# Edits to a minibinder against a bacterial DUF4279 domain-containing protein

Target, the DUF4279 domain-containing protein: MTQQKNVAGHVYTVELRFSGDQLEPSEVSSRLNLQPSREFSSSQNQLVMRTRRPYWAYNGQGEIGFQPEWACLEDGLEFLLKGLRPRKAEVIALALQFDGLWWCGHFQASFDGGPTLSPKLLTELGSYEISLSIDNYFNDE

Starting binder: GPRLEVRQRSDARATAASDPADNEFAVSFETPDGERVTVVFHAHRAPRPTTTTDRLDLGDGQWIELRATLD

Computed backbone of the complex, before any changes:
Amino acid sequence: MTQQKNVAGHVYTVELRFSGDQLEPSEVSSRLNLQPSREFSSSQNQLVMRTRRPYWAYNGQGEIGFQPEWACLEDGLEFLLKGLRPRKAEVIALALQFDGLWWCGHFQASFDGGPTLSPKLLTELGSYEISLSIDNYFNDE
Amino acid sequence: GPRLEVRQRSDARATAASDPADNEFAVSFETPDGERVTVVFHAHRAPRPTTTTDRLDLGDGQWIELRATLD
């Protein structure tokens, strides 16, 4: 397995994201007892003098085994789910209140390959009642 | 514009929707365990016709394959 960055192949990112006009990231952090990897609050809208929808995002950063980019999408999603399983009920509650998304990036340098997601993983992701999004980015040839 | 091709070998019914303004393709299906799954694909940075292929394995030789071509 290539352990350096995969500049010639496929690289993946994973995160759980909540967004909403009334979302306060510090409240999400408190309810989940998790620190986000990224966030944007309504008070930051005032500072930048423009409107963006508030969000809270967690990619597993801070946990043992965290990778900022993954060679296998399933491994990244399994890692994310491992950290979230103890909080599943509250994650579902937030998904009822805000727009939740399993947000995955897929960065490919070649036409070959792509993710394959197992039935067990798909079932678990679905049990949170949160949609899975895969954003595909292609390098020029 | 973007074109979605859904290929499958499955009893599960994939429903694809396309939003040309957002390059968005959504597939919804129910797993054998009864969980509703929605997978949304977005395609970015396609300076020429480009294809992405993502595979959802449903088990027992069943699968859904999503292929999006961007013009």

All structures and changes in binding described here were computed predictions, and none was measured in an experiment.

## F41L and H44P

F41L with H44P scored far below the starting design, which served as the first reference. Binder F41 had rested against target I134, while binder H44 had touched target D135 and Y137 and formed a backbone hydrogen bond with N136. The variant could not be placed reliably. Proline may have disrupted that backbone pairing, although this variant did not separate the two edits.

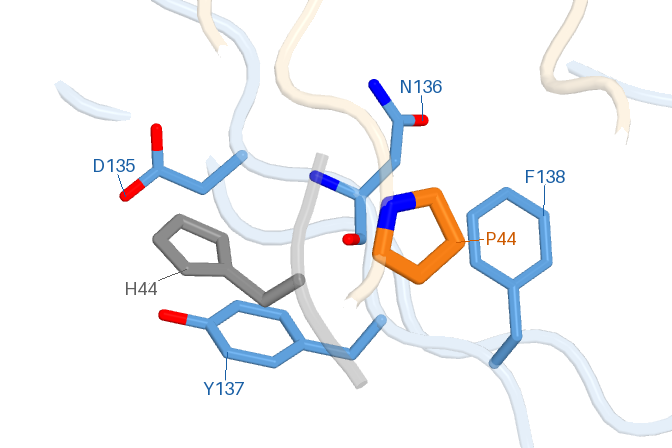
H44P, overlaid on the reference pose, with the old side chain in gray, the new one in orange and target D135, N136, Y137 and F138 in blue. The close-ups each come from a single predicted structure, whose polar contacts are dashed; the text counts only contacts that most of the models share.

## R55G and L56F

Combining R55G and L56F gave a predicted loss. In binder strand 5, R55 had paired its backbone with target P115 and L117, and L56 had nestled against target L117 and L122. The new binding geometry was uncertain. Flexible glycine may have loosened the strand, or phenylalanine may have crowded the target leucines.

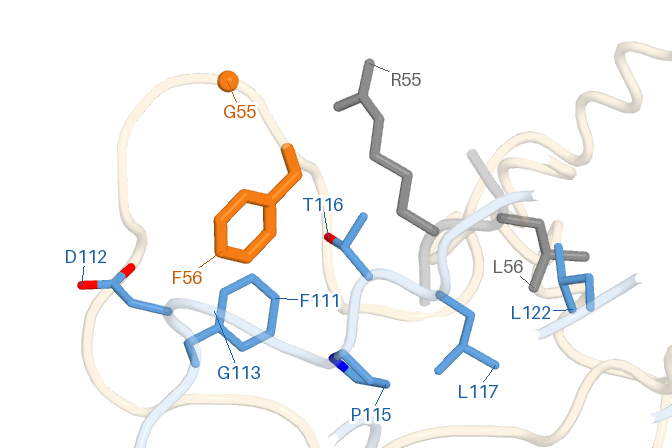
R55G and L56F, overlaid on the reference pose, near target P115, T116, L117 and L122.

## T31Y and R36Y

The T31Y and R36Y variant was expected to reduce affinity. Binder T31 and R36 had only grazed target T123 and G126, respectively. No dependable complex emerged, and such faint original contacts did little to explain the loss.

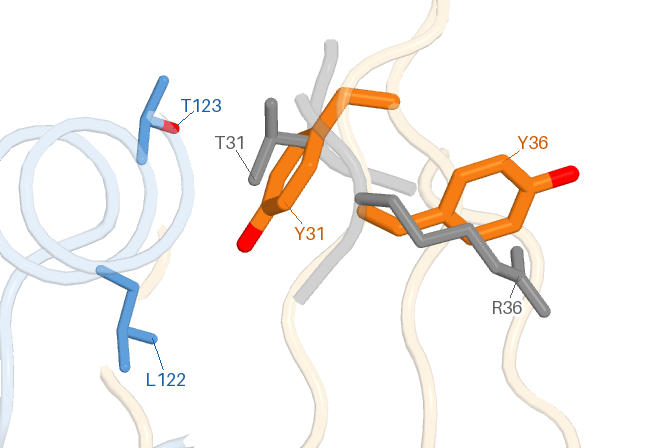
T31Y and R36Y with target L122 and T123.

## A16V

A16V scored above the reference and replaced it. Neither residue at this position in binder strand 2 kept a steady contact with the target, and elsewhere binder H44 stopped touching target D135, so the contacts did not explain the gain. Valine favors β-strands more than alanine does and may have steadied the binder's fold.

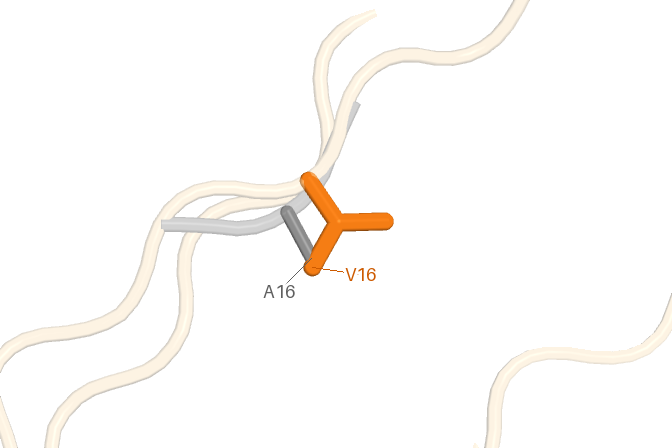
A16V, with no target residue near enough to be drawn.

## F29E and L58A

A large predicted loss followed from F29E with L58A. Binder F29 had leaned on target L122, and binder L58 had brushed target P119 and L122. The variant had no reliable placement. Adding a charge and shortening a leucine both plausibly weakened the hydrophobic cover over this target helix.

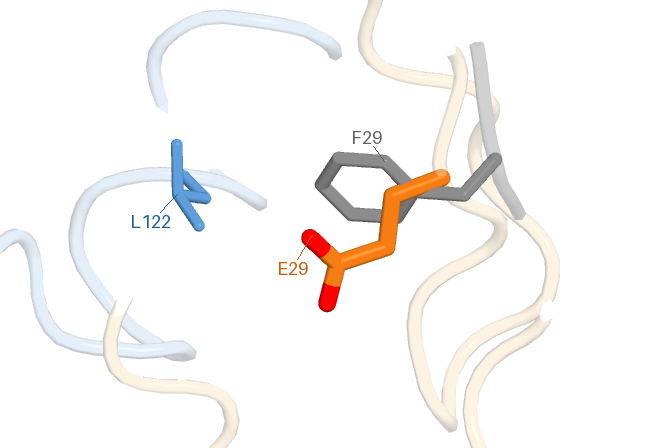
F29E beside target L122.

## P47D and L58K

P47D and L58K together scored far below the reference. Binder loop residue P47 had lain against target F138 and D140, with binder L58 at the fringe of target P119 and L122. The new arrangement was uncertain, but aspartate could have repelled target D140, and lysine would have brought charge to a nonpolar patch.

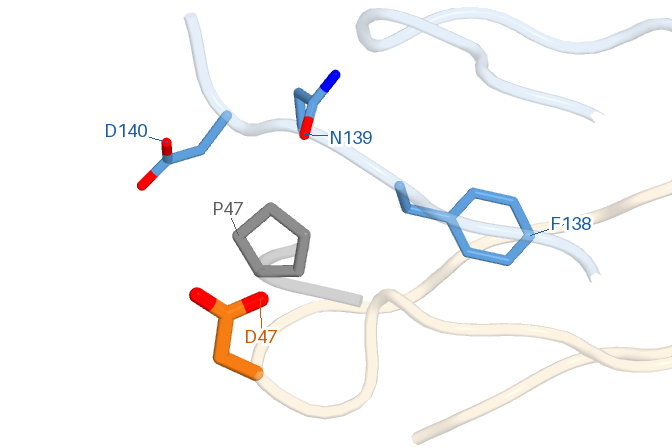
P47D, overlaid on the reference pose, near target F138, N139 and D140.

## P47V and R55N

Pairing P47V with R55N produced a predicted loss. Binder V47 kept proline's contact with target D140 but not with F138. Binder N55 preserved the backbone bonds to target P115 and L117 and the contact with T116. New contacts elsewhere, including a hydrogen bond from binder T50 to target Q108, did not compensate. Losing proline's rigidity or introducing asparagine, a poor strand former, may have been responsible.

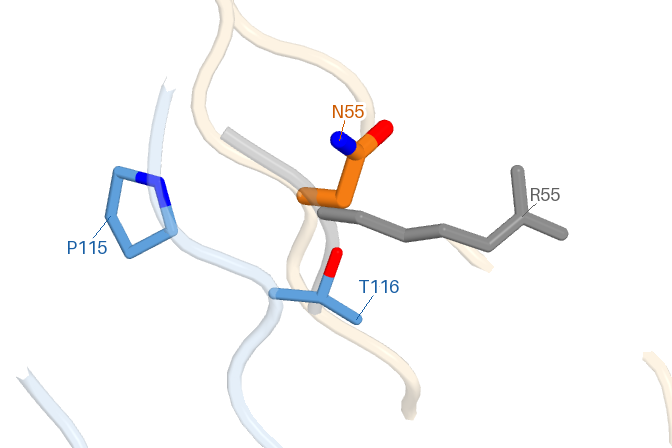
R55N with target P115 and T116.

## H44P

On its own, H44P was expected to reduce affinity sharply. Binder H44, just past strand 4, had touched target N136 and Y137 and shared a backbone hydrogen bond with N136. With proline, no trustworthy pose was found, probably because it lacks an amide hydrogen and restricts the backbone. This edit could therefore have accounted for the earlier loss alongside F41L.

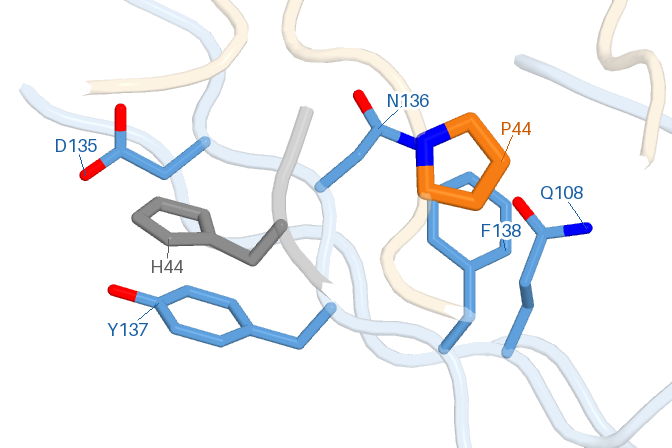
H44P, overlaid on the reference pose, among target Q108, D135, N136, Y137 and F138.

## T50Y and D54I

T50Y with D54I brought a large predicted gain and became the reference, retaining A16V. Where binder T50 had touched only target F138, Y50 lay against both F111 and F138 and hydrogen-bonded to the backbone of target N136. Binder I54 kept aspartate's contact with target P115 and also reached L117. Both edits plausibly matched strand 5 better to a nonpolar surface, though their shares of the gain were unknown.

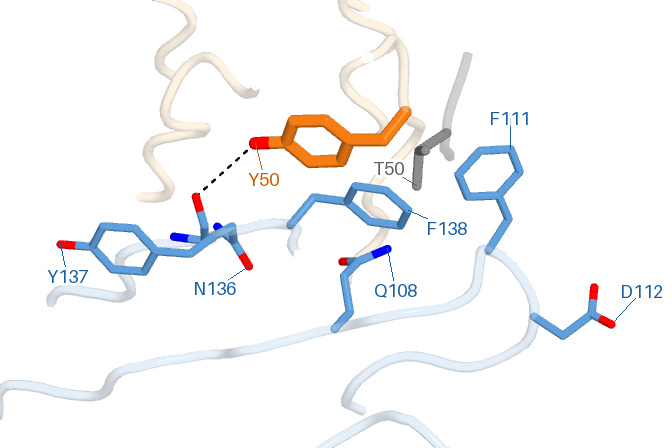
T50Y among target Q108, F111, N136 and F138.

## F41L and A43L

The variant carrying F41L and A43L scored above the reference, and both edits were carried forward. Binder L41 retained phenylalanine's contact with target I134 but not N136, while binder position 43 still only skimmed target N136. Farther away, binder D33 gained a hydrogen bond to target T123, and binder T31 replaced F29 against target L122. The local contacts offered no clear cause, though the binder may have settled differently.

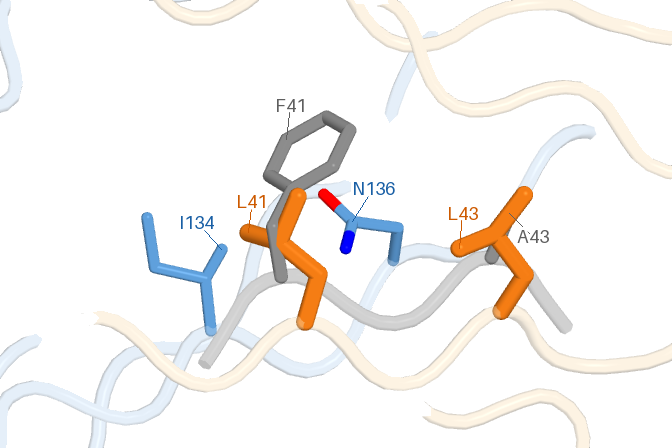
F41L and A43L with target I134 and N136.

## T31N and A46M

T31N with A46M scored about level with the reference and was not kept. Binder position 31 traded its contact with target L122 for a hydrogen bond to T123. Binder M46 reached target Y137 as well as F138, which alanine had already touched. These changes were apparently minor or offset each other.

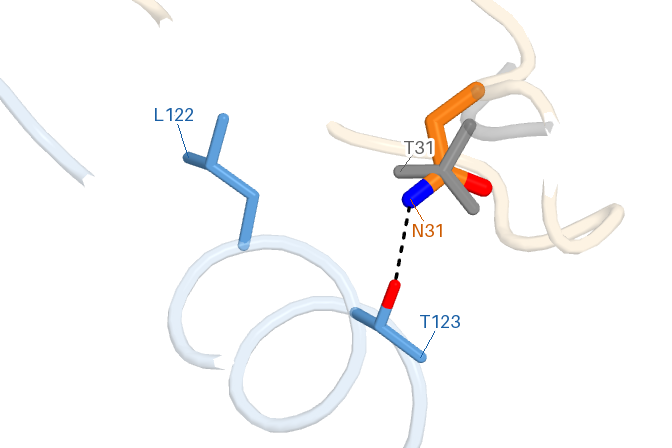
T31N beside target L122 and T123.

## R55S and L56M

Predicted affinity was essentially unchanged by R55S and L56M, so the reference stood. Binder S55 maintained the backbone bonds to target P115 and L117, and binder M56 covered target L117 and L122 as leucine had. This suggested that arginine was dispensable and that a flexible hydrophobic chain could stand in for leucine.

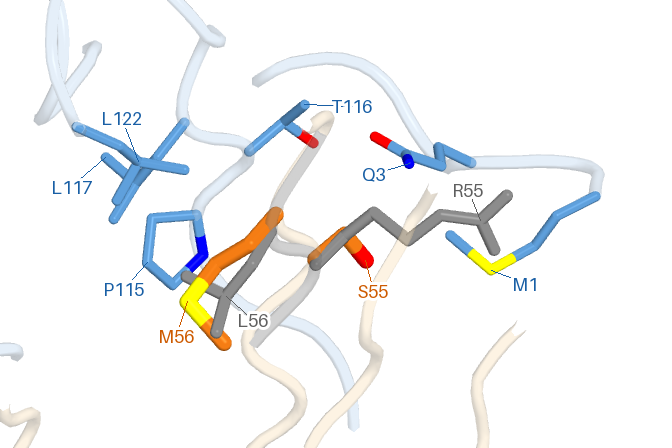
R55S and L56M near target P115, T116, L117 and L122.

## L41R

L41R scored below the reference. The binder's arginine formed hydrogen bonds with target H106 and N136 but gave up leucine's packing against target I134. Binder H42 and Y50 each also lost a hydrogen bond to target N136. The position seemed better served by a hydrophobic side chain, even though polar partners were within reach.

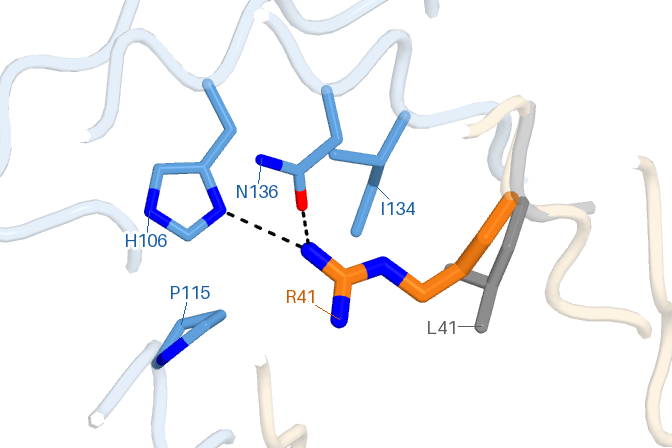
L41R among target H106, P115, I134 and N136.

## D57F

D57F made little predicted difference and was not adopted. Binder F57 preserved aspartate's backbone bond to target L117 and contact with P119, and also touched target M1, Q3 and T116. Meanwhile, binder T31 left target L122 and binder D33 lost its hydrogen bond to target T123. The added contacts, partly with a possibly mobile chain end, may have been worth little.

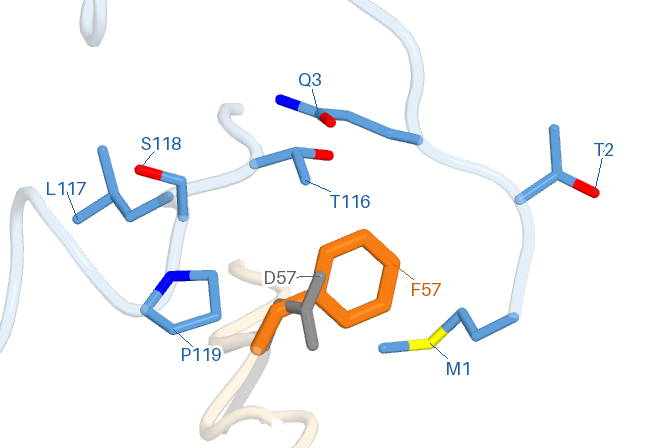
D57F with target M1, Q3, T116, L117 and P119.

## T38Y and L43A

T38Y, combined with the reversion L43A, was expected to reduce affinity. Binder Y38 touched target S131 and paired with the L132 backbone just as threonine had, and binder position 43 stayed marginal to target N136. Binder D33 lost its hydrogen bond to target T123, but the edited positions' contacts left the result unexplained. Binder L43 may have helped indirectly, consistent with the gain when it arrived alongside F41L.

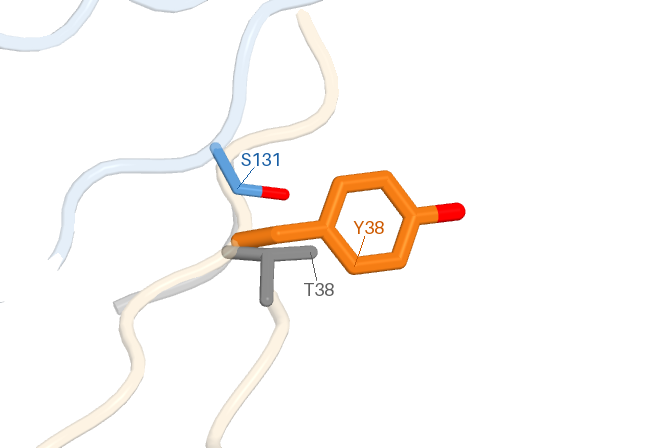
T38Y beside target S131.

## T38S and D57W

T38S with D57W scored on a par with the reference, which remained in place. Binder S38 retained the contact with target S131 and the backbone bond to L132. Binder W57 kept the interactions with target L117 and P119 and added T116. As with phenylalanine, extra aromatic surface at position 57 brought no evident benefit.

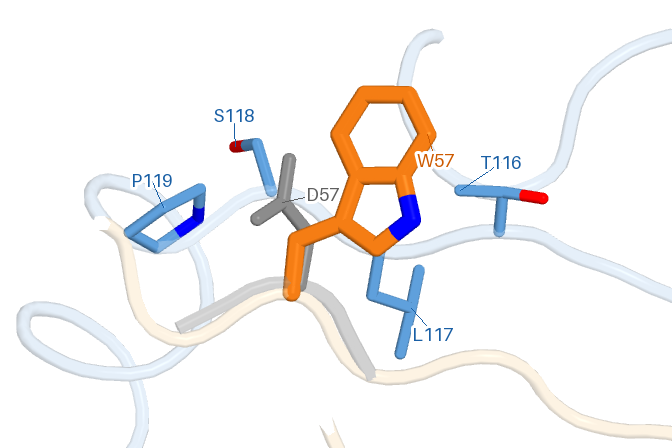
D57W with target T116, L117, S118 and P119.

## A16V, F41L, A43L, T50Y and D54I together

The best design overall carried these five edits and scored far above the start, with a confidently predicted interface.

Final binder: GPRLEVRQRSDARATVASDPADNEFAVSFETPDGERVTVVLHLHRAPRPYTTTIRLDLGDGQWIELRATLD

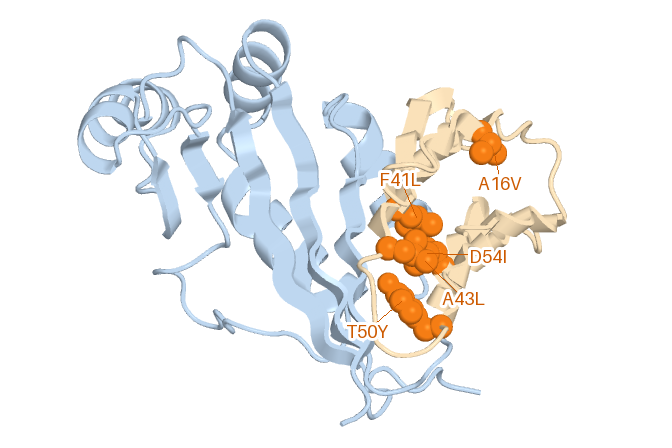
The final complex, with the target in pale blue, the binder in pale orange and the side chains that differ from the start as orange spheres.

## What the predictions favored

The predictions favored two binder strands pairing with the target's backbone. Binder T38, V40, H42 and the adjoining H44 ran along target L132 to N136, while binder T51, T53, R55 and D57 followed target F111 to L117. Some of these side chains could vary: serine was tolerated at 38 and 55, and aromatic rings at 57.

Between these backbone bonds, the preferred binder side chains were largely hydrophobic. They included leucine at 41 against target I134, leucine or methionine at 56 against target L117 and L122, and the combination of tyrosine at 50 against target F111 and F138 with isoleucine at 54 against target P115. Binder V16, and possibly L43, helped with little or no direct contact.

The clearest things to avoid in the binder were proline at 44 and arginine at 41. Paired edits also cautioned, less specifically, against charge at 29, replacing P47 or L58, glycine or asparagine at 55, phenylalanine at 56, and tyrosine at 31, 36 or 38.